A minibinder for the UPF0102 protein TPASS_0913, swap by swap

The target is the UPF0102 protein TPASS_0913 from the bacterium Treponema pallidum.

Target sequence: MPKHNKLLGAFGEAYAARWLATRGYIIITRNWRRATGEIDIIAQQDDTIVFVEVKTLRCTSYADLAIIVGKRKQKRICETAKHFLASAREYNHMCARFDVIVLRSDPFRRQDVDIVHLPHAFEDLV

The binder is a 66-residue minibinder.

Starting design: PPREFDDLDEAVAAGKRVFERLRGESAASLMLLDAARDERGRIEGIAFTDTRTDRLIVFDAEDLAQ

The predicted pose of the binder on its target:
């Protein structure tokens, strides 16, 4: 269903942000862009800045989540995060964390979408 | 003509009715998250959060017309 998947992409980031907010995260900004890339959600949990990548999957198993954000994408996210921290002095004393949120359509009820939060999904290796 | 929605309150009611029909369950736990409109201003999709299950529920225009 091409129209349904397009809607899931459009709604998915807003849902992920709201889901984090109901769990005590402060949403700093969304869709923060630089030449190096884009960060879908930048949030704060306590003294930690959390950079969140939101991925939408069609009817895939949990096992596929391990390959969803490849090393190249991880590097671009980390580079973009460094630009954010350099541009926002109020956050430069905080630890940084990289999370992934996966939105997965139910294989039997296409209207239903599961959310899986993967905290500390990857680290800045550079 | 196929049922179309340009009023958000009507689309919300339709989505809850469709949910109850498809699931045989009350839609009381569904909270509106967002709606998407096409370039003519008609509702092309609506999203709920289900506070009981913590799931996102997405209905496109065809779902709402049922």
């Amino acid at each position: 269903m091409p129209k349904h998947n397009k809607l899931l992409g459009a709604f998915g980031e807003a849902y992920a942000a709201r889901w984090l907010a109901t769990r005590g995260y402060i949403i700093i900004t969304r869709n923060w862009r630089r030449a190096t890339g884009e960060i879908d959600i930048i949030a704060q949990q306590d003294d930690t800045i959390v950079f969140v990548e939101v991925k939408t999957l069609r009817c895939t198993s949990y096992a596929d989540l391990a390959i969803i954000v490849g090393k190249r994408k991880q590097k671009r996210i980390c580079e973009t995060a460094k630009h954010f921290l350099a541009s926002a002095r109020e956050y430069n004393h905080m630890c940084a964390r990289f999370d992934v949120i996966v939105l997965r359509s139910d294989p039997f009820r296409r209207q239903d979408v599961d959310i899986v939060h993967l905290p500390h999904a990857f680290e800045d290796l550079v | 003509p196929p049922r179309e929605f340009d009023d958000l309150d009507e689309a919300v009611a339709a989505g809850k009715r469709v949910f109850e029909r498809l699931r045989g369950e009350s839609a009381a736990s569904l909270m509106l998250l967002d709606a998407a409109r096409d370039e003519r201003g008609r509702i092309e999709g609506i999203a709920f959060t289900d506070t009981r299950t913590d799931r996102l529920i997405v209905f496109d225009a065809e779902d709402l017309a049922q």

Everything here, from the structures to the shifts in binding, is computed; nothing was measured at the bench.

The site has two faces. One is a helical surface on the target where Leu7, Phe11 and Tyr15 offer greasy contact, with His4 and Arg18 nearby. The other is the stretch from Arg109 to Asp114, which is rich in charge. The binder meets them mainly with three strands. Its third strand runs alongside the target's 111–113 stretch, where the backbones of binder Leu56 and Val58 pair with those of target Val113 and Gln111. Binder Asp60 and Asp63 face the target's Arg110, while binder Arg23 lies near target Arg109 and Asp112. Each round tries one or more swaps on the working design, the best version so far.

The first round pairs Leu33Phe with Ile57Tyr. Leu33, on the binder's first strand, rests against the target's Tyr15 and Arg18; Ile57, on the third, sits against Asp112. Let's talk about the pair: it is predicted to help binding to the target, and both swaps are carried forward. Phe33 keeps its old neighbors and adds target Ala14, while Tyr57 stays on Asp112. The broader aromatic ring at 33 probably covers more of the helix, though the two swaps can't be separated here.

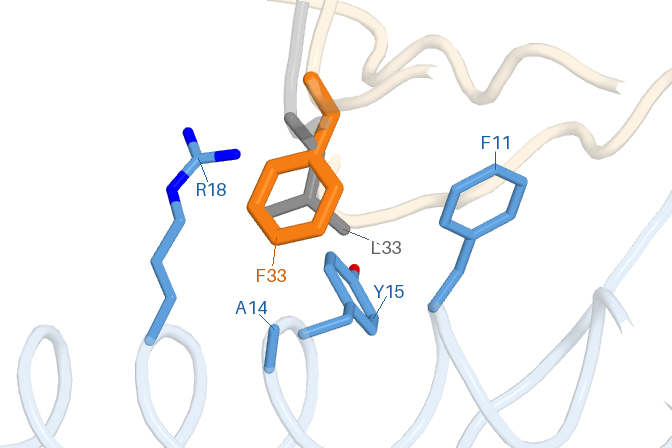
Leu33Phe, old side chain in gray and new in orange, with the target's Phe11, Ala14, Tyr15 and Arg18 in blue. In every panel, a dashed line is a polar contact in that particular model; the text counts only contacts that most of the models share.

Next comes Phe33Tyr, alone. It adds one hydroxyl to the ring that touches target Ala14, Tyr15 and Arg18. Following Phe33Tyr, this binder is predicted to bind the target far more weakly, so Phe33 stays. The new side chain does gain a hydrogen bond to the backbone of Tyr15, but contact with Ala14 is gone. A likely reason is that the polar hydroxyl is poorly suited to this greasy spot, and one hydrogen bond doesn't make up for it.

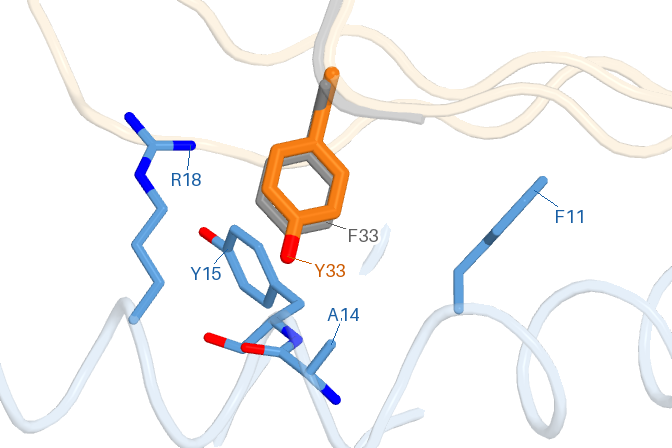
Phe33Tyr beside the target's Phe11, Ala14, Tyr15 and Arg18.

Ala47Glu moves to the binder's second strand, where the small Ala47 sits against target Phe11. Introduce Ala47Glu and what you get, by prediction, is a steep decline in binding; the working design is unchanged. The model can't place the variant reliably, so there are no new contacts to read. Glutamate is both larger than alanine and charged, and either trait could be unwelcome against Phe11.

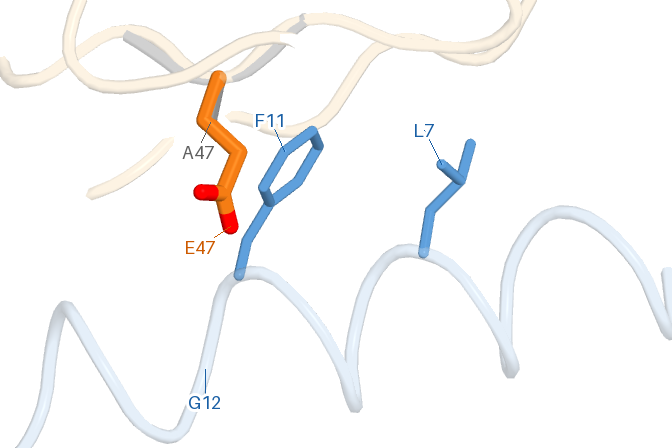
Ala47Glu, laid onto the earlier design's pose, near the target's Leu7, Phe11 and Gly12.

Thr49Val is another single swap on the second strand. Thr49 touches target Tyr15 and Arg18 and has a hydrogen bond to Arg18. The predicted effect of Thr49Val on binding is favorable, and Val49 joins the working design. It keeps its contact with Tyr15 but gives up both the packing and the hydrogen bond at Arg18. Elsewhere, binder Arg55 picks up a salt bridge with target Asp114. Valine is about the same size as threonine but nonpolar, which probably suits the face of Tyr15 better.

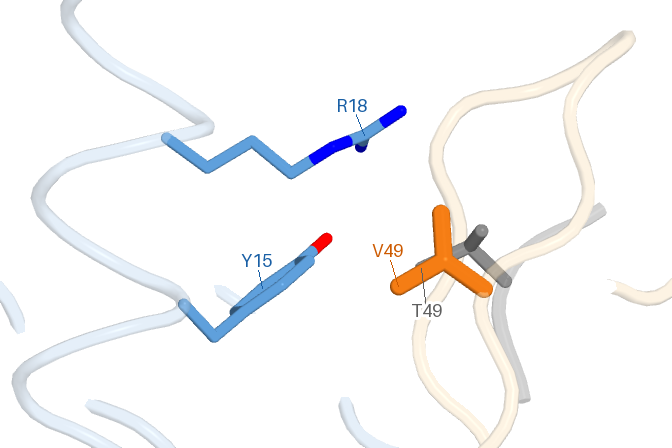
Thr49Val with the target's Tyr15 and Arg18.

The next round makes three swaps: Ala35Ser, Leu56Tyr and Val58Phe. Ala35 only grazes target Phe11. Leu56 packs against Tyr15 and Val113, and Val58 nestles among His4, Leu7, Phe11 and Val113; both also pair backbone to backbone with the target. Introduced into the working design, the trio is predicted to produce a large loss in binding, and it is dropped. No dependable pose comes out of the model. Two larger aromatic side chains may simply be too big for this strand's snug fit, but the round can't say which swap does the harm.

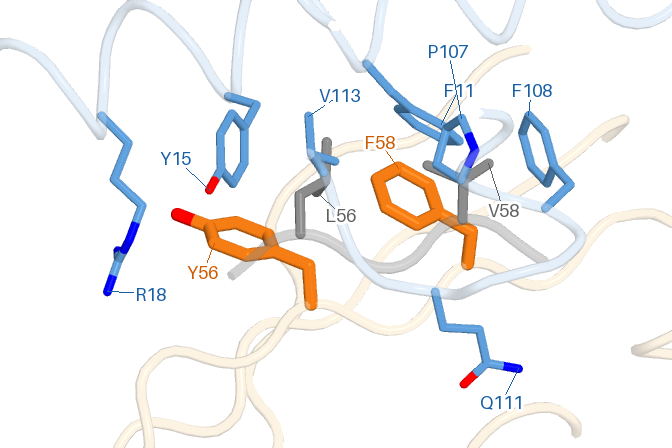
Val58Phe and Leu56Tyr near the target's Phe11, Tyr15, Arg18, Pro107, Phe108, Gln111 and Val113.

Glu44Ile and Tyr57Asn arrive together. Glu44, on the second strand, packs against target Leu7, and Tyr57 lies on Asp112. Introduced into the binder, they give an affinity that is expected to be compromised, so neither is kept. Ile44 now makes only slight contact with Leu7, and Asn57 only brushes Gln111 and Asp112, although binder Arg55 gains a salt bridge with Asp112. Asparagine is smaller than tyrosine and has no ring, so thinner coverage at 57 is a plausible part of the cost.

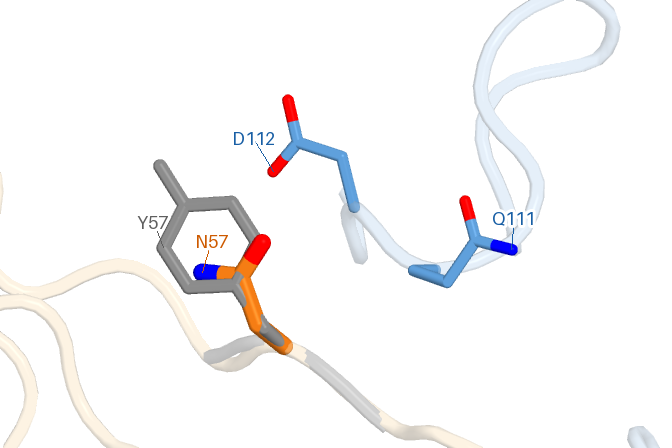
Tyr57Asn next to the target's Gln111 and Asp112.

Now Phe33Ile and Ala36Tyr, both on the first strand. Phe33 covers target Ala14, Tyr15 and Arg18, while Ala36 makes a small contact with Phe11. Let's talk about the two together: they are predicted to hurt binding badly, and the working design stands. Tyr36 reaches Lys6, Leu7, Ala10 and Phe11, yet Ile33 holds on to Tyr15 alone, and binder Asp54 loses its salt bridge with Arg18. The shrunken contact at 33 may outweigh what Tyr36 adds, though the swaps are tangled here.

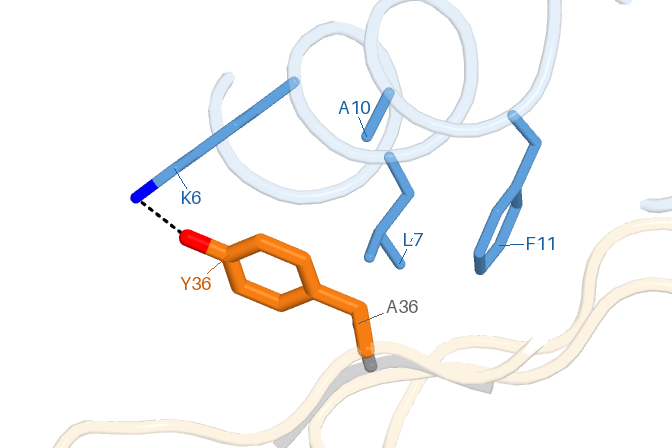
Ala36Tyr among the target's Lys6, Leu7, Ala10 and Phe11.

Arg23Ile and Asp63Glu change two charged positions on the binder's helices. Arg23 packs on target Arg109, an awkward like-charged neighbor, but also forms a salt bridge with Asp112. Asp63 has a salt bridge with Arg110 and contacts with Gln111, including a hydrogen bond. Following these swaps, the binder is predicted to bind far more weakly, and both are set aside. Glu63 keeps every one of Asp63's contacts, while Ile23 keeps only the packing on Arg109. Losing the positive charge that meets Asp112 is a reasonable suspect, but not an isolated one.

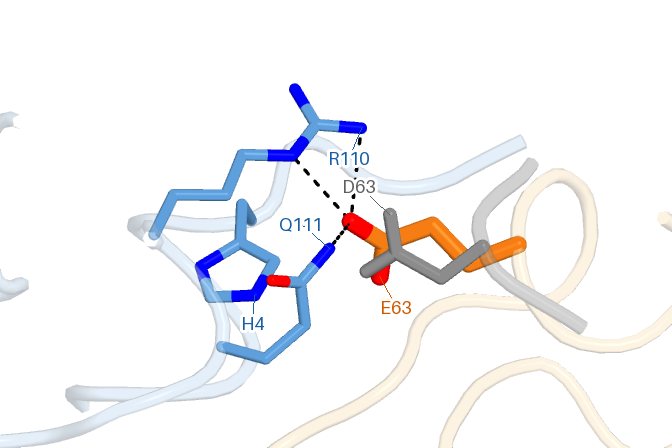
Asp63Glu with the target's His4, Arg110 and Gln111.

Ile46Val is a gentle trim on the second strand, at a residue that only skims target Phe11. Introduce it and what you get is no predicted shift in binding, so the working design keeps Ile46. Val46 skims Phe11 in the same way. With so little contact on either side of the swap, one methylene group probably has little to influence.

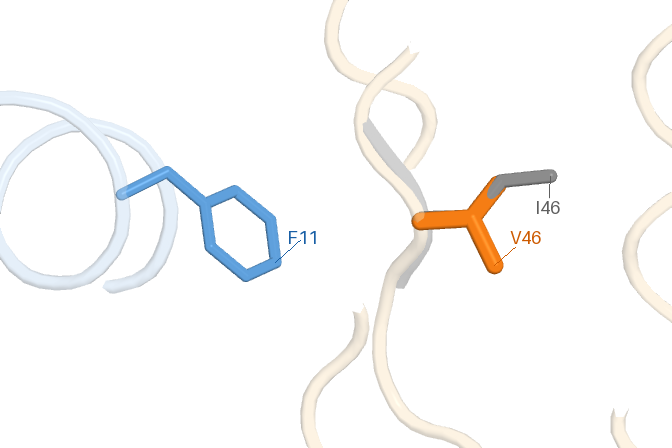
Ile46Val near the target's Phe11.

Gly45Lys and Asp63Ser come next. Gly45 sits lightly by target Leu7 and Phe11; Asp63 has its salt bridge with Arg110 and its contacts with Gln111. The predicted effect of this pair on binding is strongly detrimental, and neither goes forward. The variant has no pose worth trusting. Lysine puts a long, charged chain where glycine had none, and serine removes the negative charge facing Arg110; either could contribute.

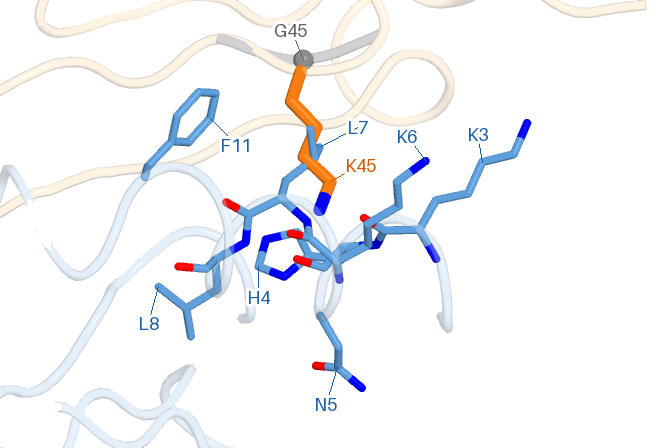
Gly45Lys, laid onto the earlier design's pose, near the target's Lys3, His4, Asn5, Lys6, Leu7, Leu8 and Phe11.

Three swaps follow: Ala35His, Ala36Leu and Asp54Glu. Ala35 grazes target Phe11 and Ala36 packs on it. Asp54 forms salt bridges with the target's Arg18 and Arg23, and its backbone hydrogen-bonds to Tyr15. Introduced into the working design, the trio produces a predicted gain in binding, and all three are carried forward. Leu36 now touches Leu7 as well as Phe11. Glu54 keeps Arg18, lets go of Arg23 and packs on Thr22, while binder Glu44 turns from Leu7 to a salt bridge with Lys6. Extra greasy contact from Leu36 is a likely contributor, but the credit can't be divided.

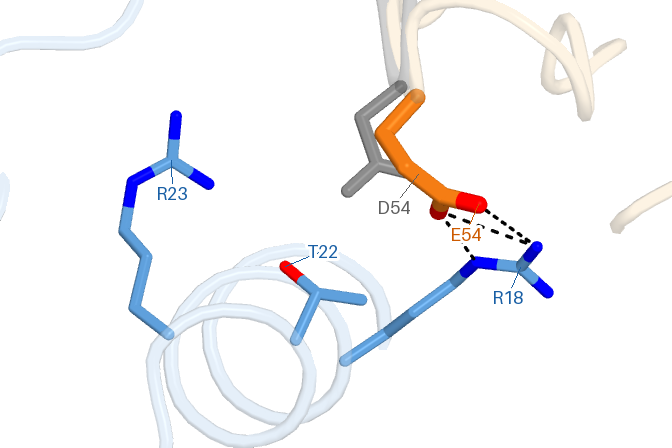
Asp54Glu with the target's Arg18, Thr22 and Arg23.

Leu56Asn tests the third strand by itself. Leu56 packs on target Tyr15 and Val113 and pairs with Val113 through its backbone. Introduced into the binder, Leu56Asn gives a predicted affinity that is severely compromised, so Leu56 remains. The modelled interface is too uncertain to show where Asn56 goes. A polar amide is probably a poor replacement for a greasy side chain between Tyr15 and Val113.

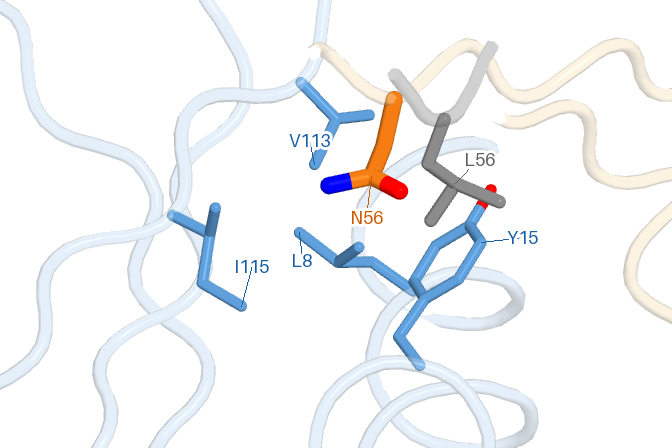
Leu56Asn near the target's Leu8, Tyr15, Val113 and Ile115.

Phe33Ile returns, this time alone. Phe33 still covers target Ala14, Tyr15 and Arg18. Let's talk about what the swap does: it is predicted to hurt binding, and Phe33 stays in place. Ile33 touches only Tyr15. Isoleucine is greasy too, but it is smaller and lacks the flat ring, which probably explains the lost coverage.

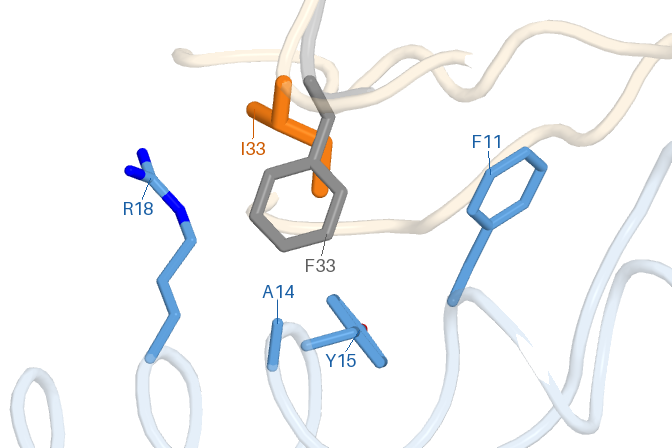
Phe33Ile beside the target's Phe11, Ala14, Tyr15 and Arg18.

Asp34Ile, Leu56Ile and Val58Leu change three residues at once. Asp34 packs on target Phe11, Leu56 sits on Tyr15 and Val113, and Val58 fits among His4, Leu7, Phe11 and Val113. Following these swaps, this binder is predicted to bind the target much more weakly, and the working design holds. Once more the contacts can't be modelled with any certainty. All three replacements are greasy, so grease alone doesn't seem to be enough; shape may matter on this strand, but the round doesn't show which swap is to blame.

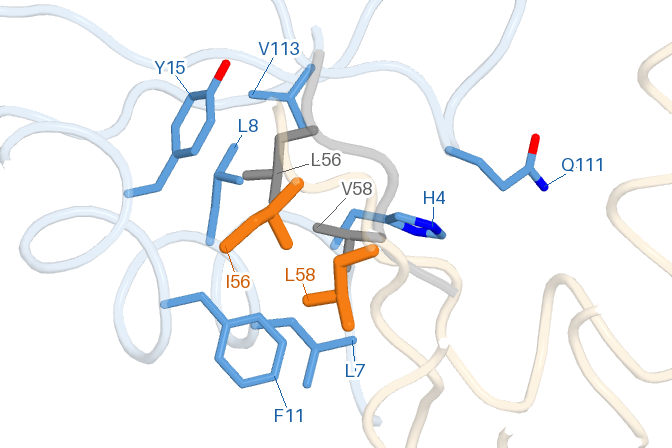
Val58Leu and Leu56Ile, laid onto the earlier design's pose, near the target's His4, Leu7, Leu8, Phe11, Tyr15, Gln111 and Val113.

A milder trio is Asp34Glu, Ile46Thr and Leu56Met. Asp34 packs on target Phe11, Ile46 skims it, and Leu56 holds its place on Tyr15 and Val113. Introduce them and what you get is a predicted decline in binding, so none is kept. Yet Glu34 still packs on Phe11, Thr46 still skims it, and Met56 keeps all of Leu56's contacts while its backbone gains a hydrogen bond to Tyr15. The contacts don't explain this result.

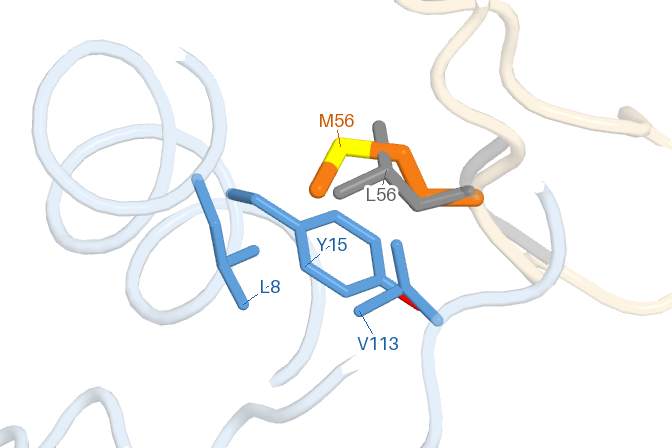
Leu56Met near the target's Leu8, Tyr15 and Val113.

Leu36Thr, Glu44Asp and Glu54Ile come as a set. Leu36 packs on target Leu7 and Phe11, Glu44 has its salt bridge with Lys6, and Glu54 has one with Arg18 along with packing on Thr22. The predicted effect of the set on binding is detrimental, and the working design is kept. Thr36 still touches both of its neighbors, but Asp44 merely grazes Leu7, and Ile54 keeps Thr22 without the salt bridge. Two lost charge pairings are the clearest difference, and a plausible cause.

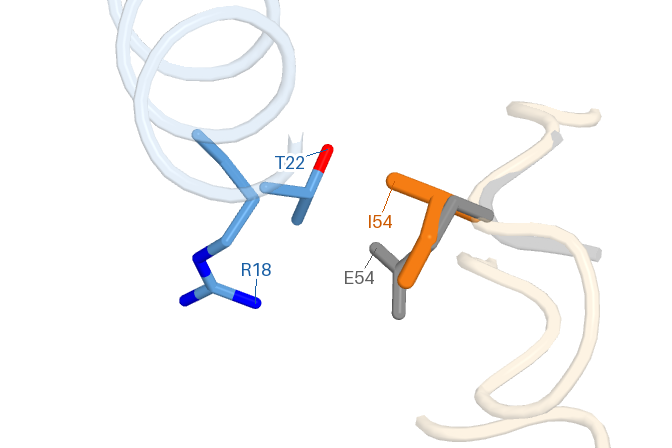
Glu54Ile with the target's Arg18 and Thr22.

Glu44Arg, Leu56Ile and Tyr57Phe are next. Glu44 pairs with target Lys6, Leu56 packs on Tyr15 and Val113, and Tyr57 lies on Asp112. Introduced into the working design, they produce a large predicted loss in binding, and all three are dropped. No reliable pose emerges. Arg44 would bring a positive charge toward the positive Lys6, which probably doesn't help, but the other two swaps may share the blame.

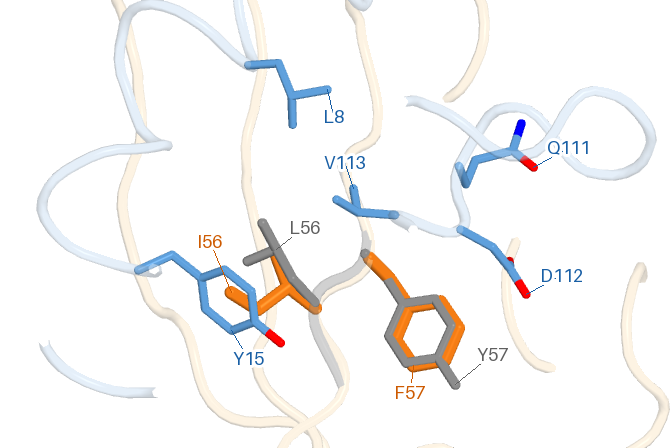
Leu56Ile and Tyr57Phe, laid onto the earlier design's pose, near the target's Leu8, Tyr15, Gln111, Asp112 and Val113.

Glu44Asp, Val49Phe and Asp63Tyr form another trio. Glu44 pairs with target Lys6, Val49 packs on Tyr15 and Arg18, and Asp63 joins a salt bridge with Arg110 to hydrogen bonds with His4 and Gln111. Introduced into the binder, they give a predicted affinity that is badly compromised, and the working design stands. Asp44 finds Lys3 instead of Lys6, and Phe49 keeps both old contacts, but Tyr63 only packs on Gln111. Binder Glu54 also loses its salt bridge with Arg18. The missing negative charge opposite Arg110 is a likely part of the loss.

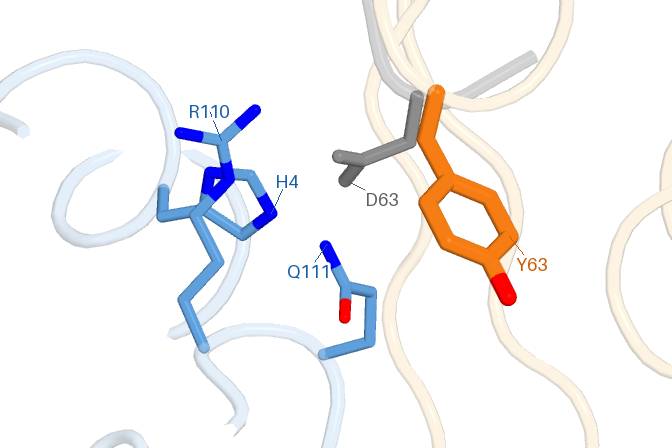
Asp63Tyr with the target's His4, Arg110 and Gln111.

That leaves the version with Phe33, His35, Leu36, Val49, Glu54 and Tyr57 as the overall best. It is predicted to bind far more strongly than the starting design, and its modelled interface is a confident one.

Final design: PPREFDDLDEAVAAGKRVFERLRGESAASLMLFDHLRDERGRIEGIAFVDTRTERLYVFDAEDLAQ

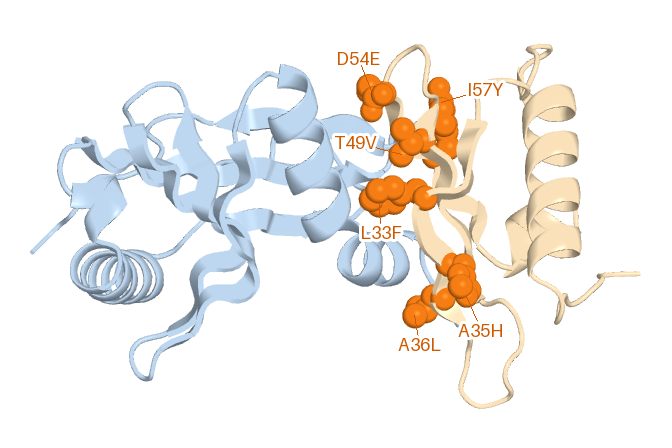
The whole final complex, target in pale blue and binder in pale orange, with the side chains that differ from the start as orange spheres.

So what does this target want from a binder? Over its helical face, the predictions favor greasy side chains of the right size. Position 33 has the clearest preference: phenylalanine, facing Ala14, Tyr15 and Arg18, with both tyrosine and isoleucine predicted to be worse on their own. Valine is favored over threonine at 49, against Tyr15. Position 47 should stay small and uncharged beside Phe11. Leucine at 36 belongs to a successful trio, so its own share is unproven, and 46 tolerates valine.

On the third strand, leucine at 56 is the safe choice. Asparagine fails there alone in the predictions, and no round that replaces this leucine comes out ahead. Valine at 58 looks equally worth keeping, though it was only changed alongside other residues. Tyrosine at 57 arrived in a winning pair, and both rounds that replace it do worse, again in company.

Around the edges, charge should complement charge. The predictions favor an acid at 44 near Lys6, at 54 near Arg18, and at 60 and 63 near Arg110, with arginine at 23 and 55 facing the target's acidic Asp112 and Asp114. The evidence here is softer: positions 55 and 60 were never varied, and the others changed only in groups. Even the conservative Asp63Glu appeared in a losing pair, so aspartate is the cautious choice at 63.

What to avoid, then, is a polar group or charge pressed into the greasy patch, a bulkier side chain where the strands already fit closely, and the loss of an acid that faces one of the target's basic residues.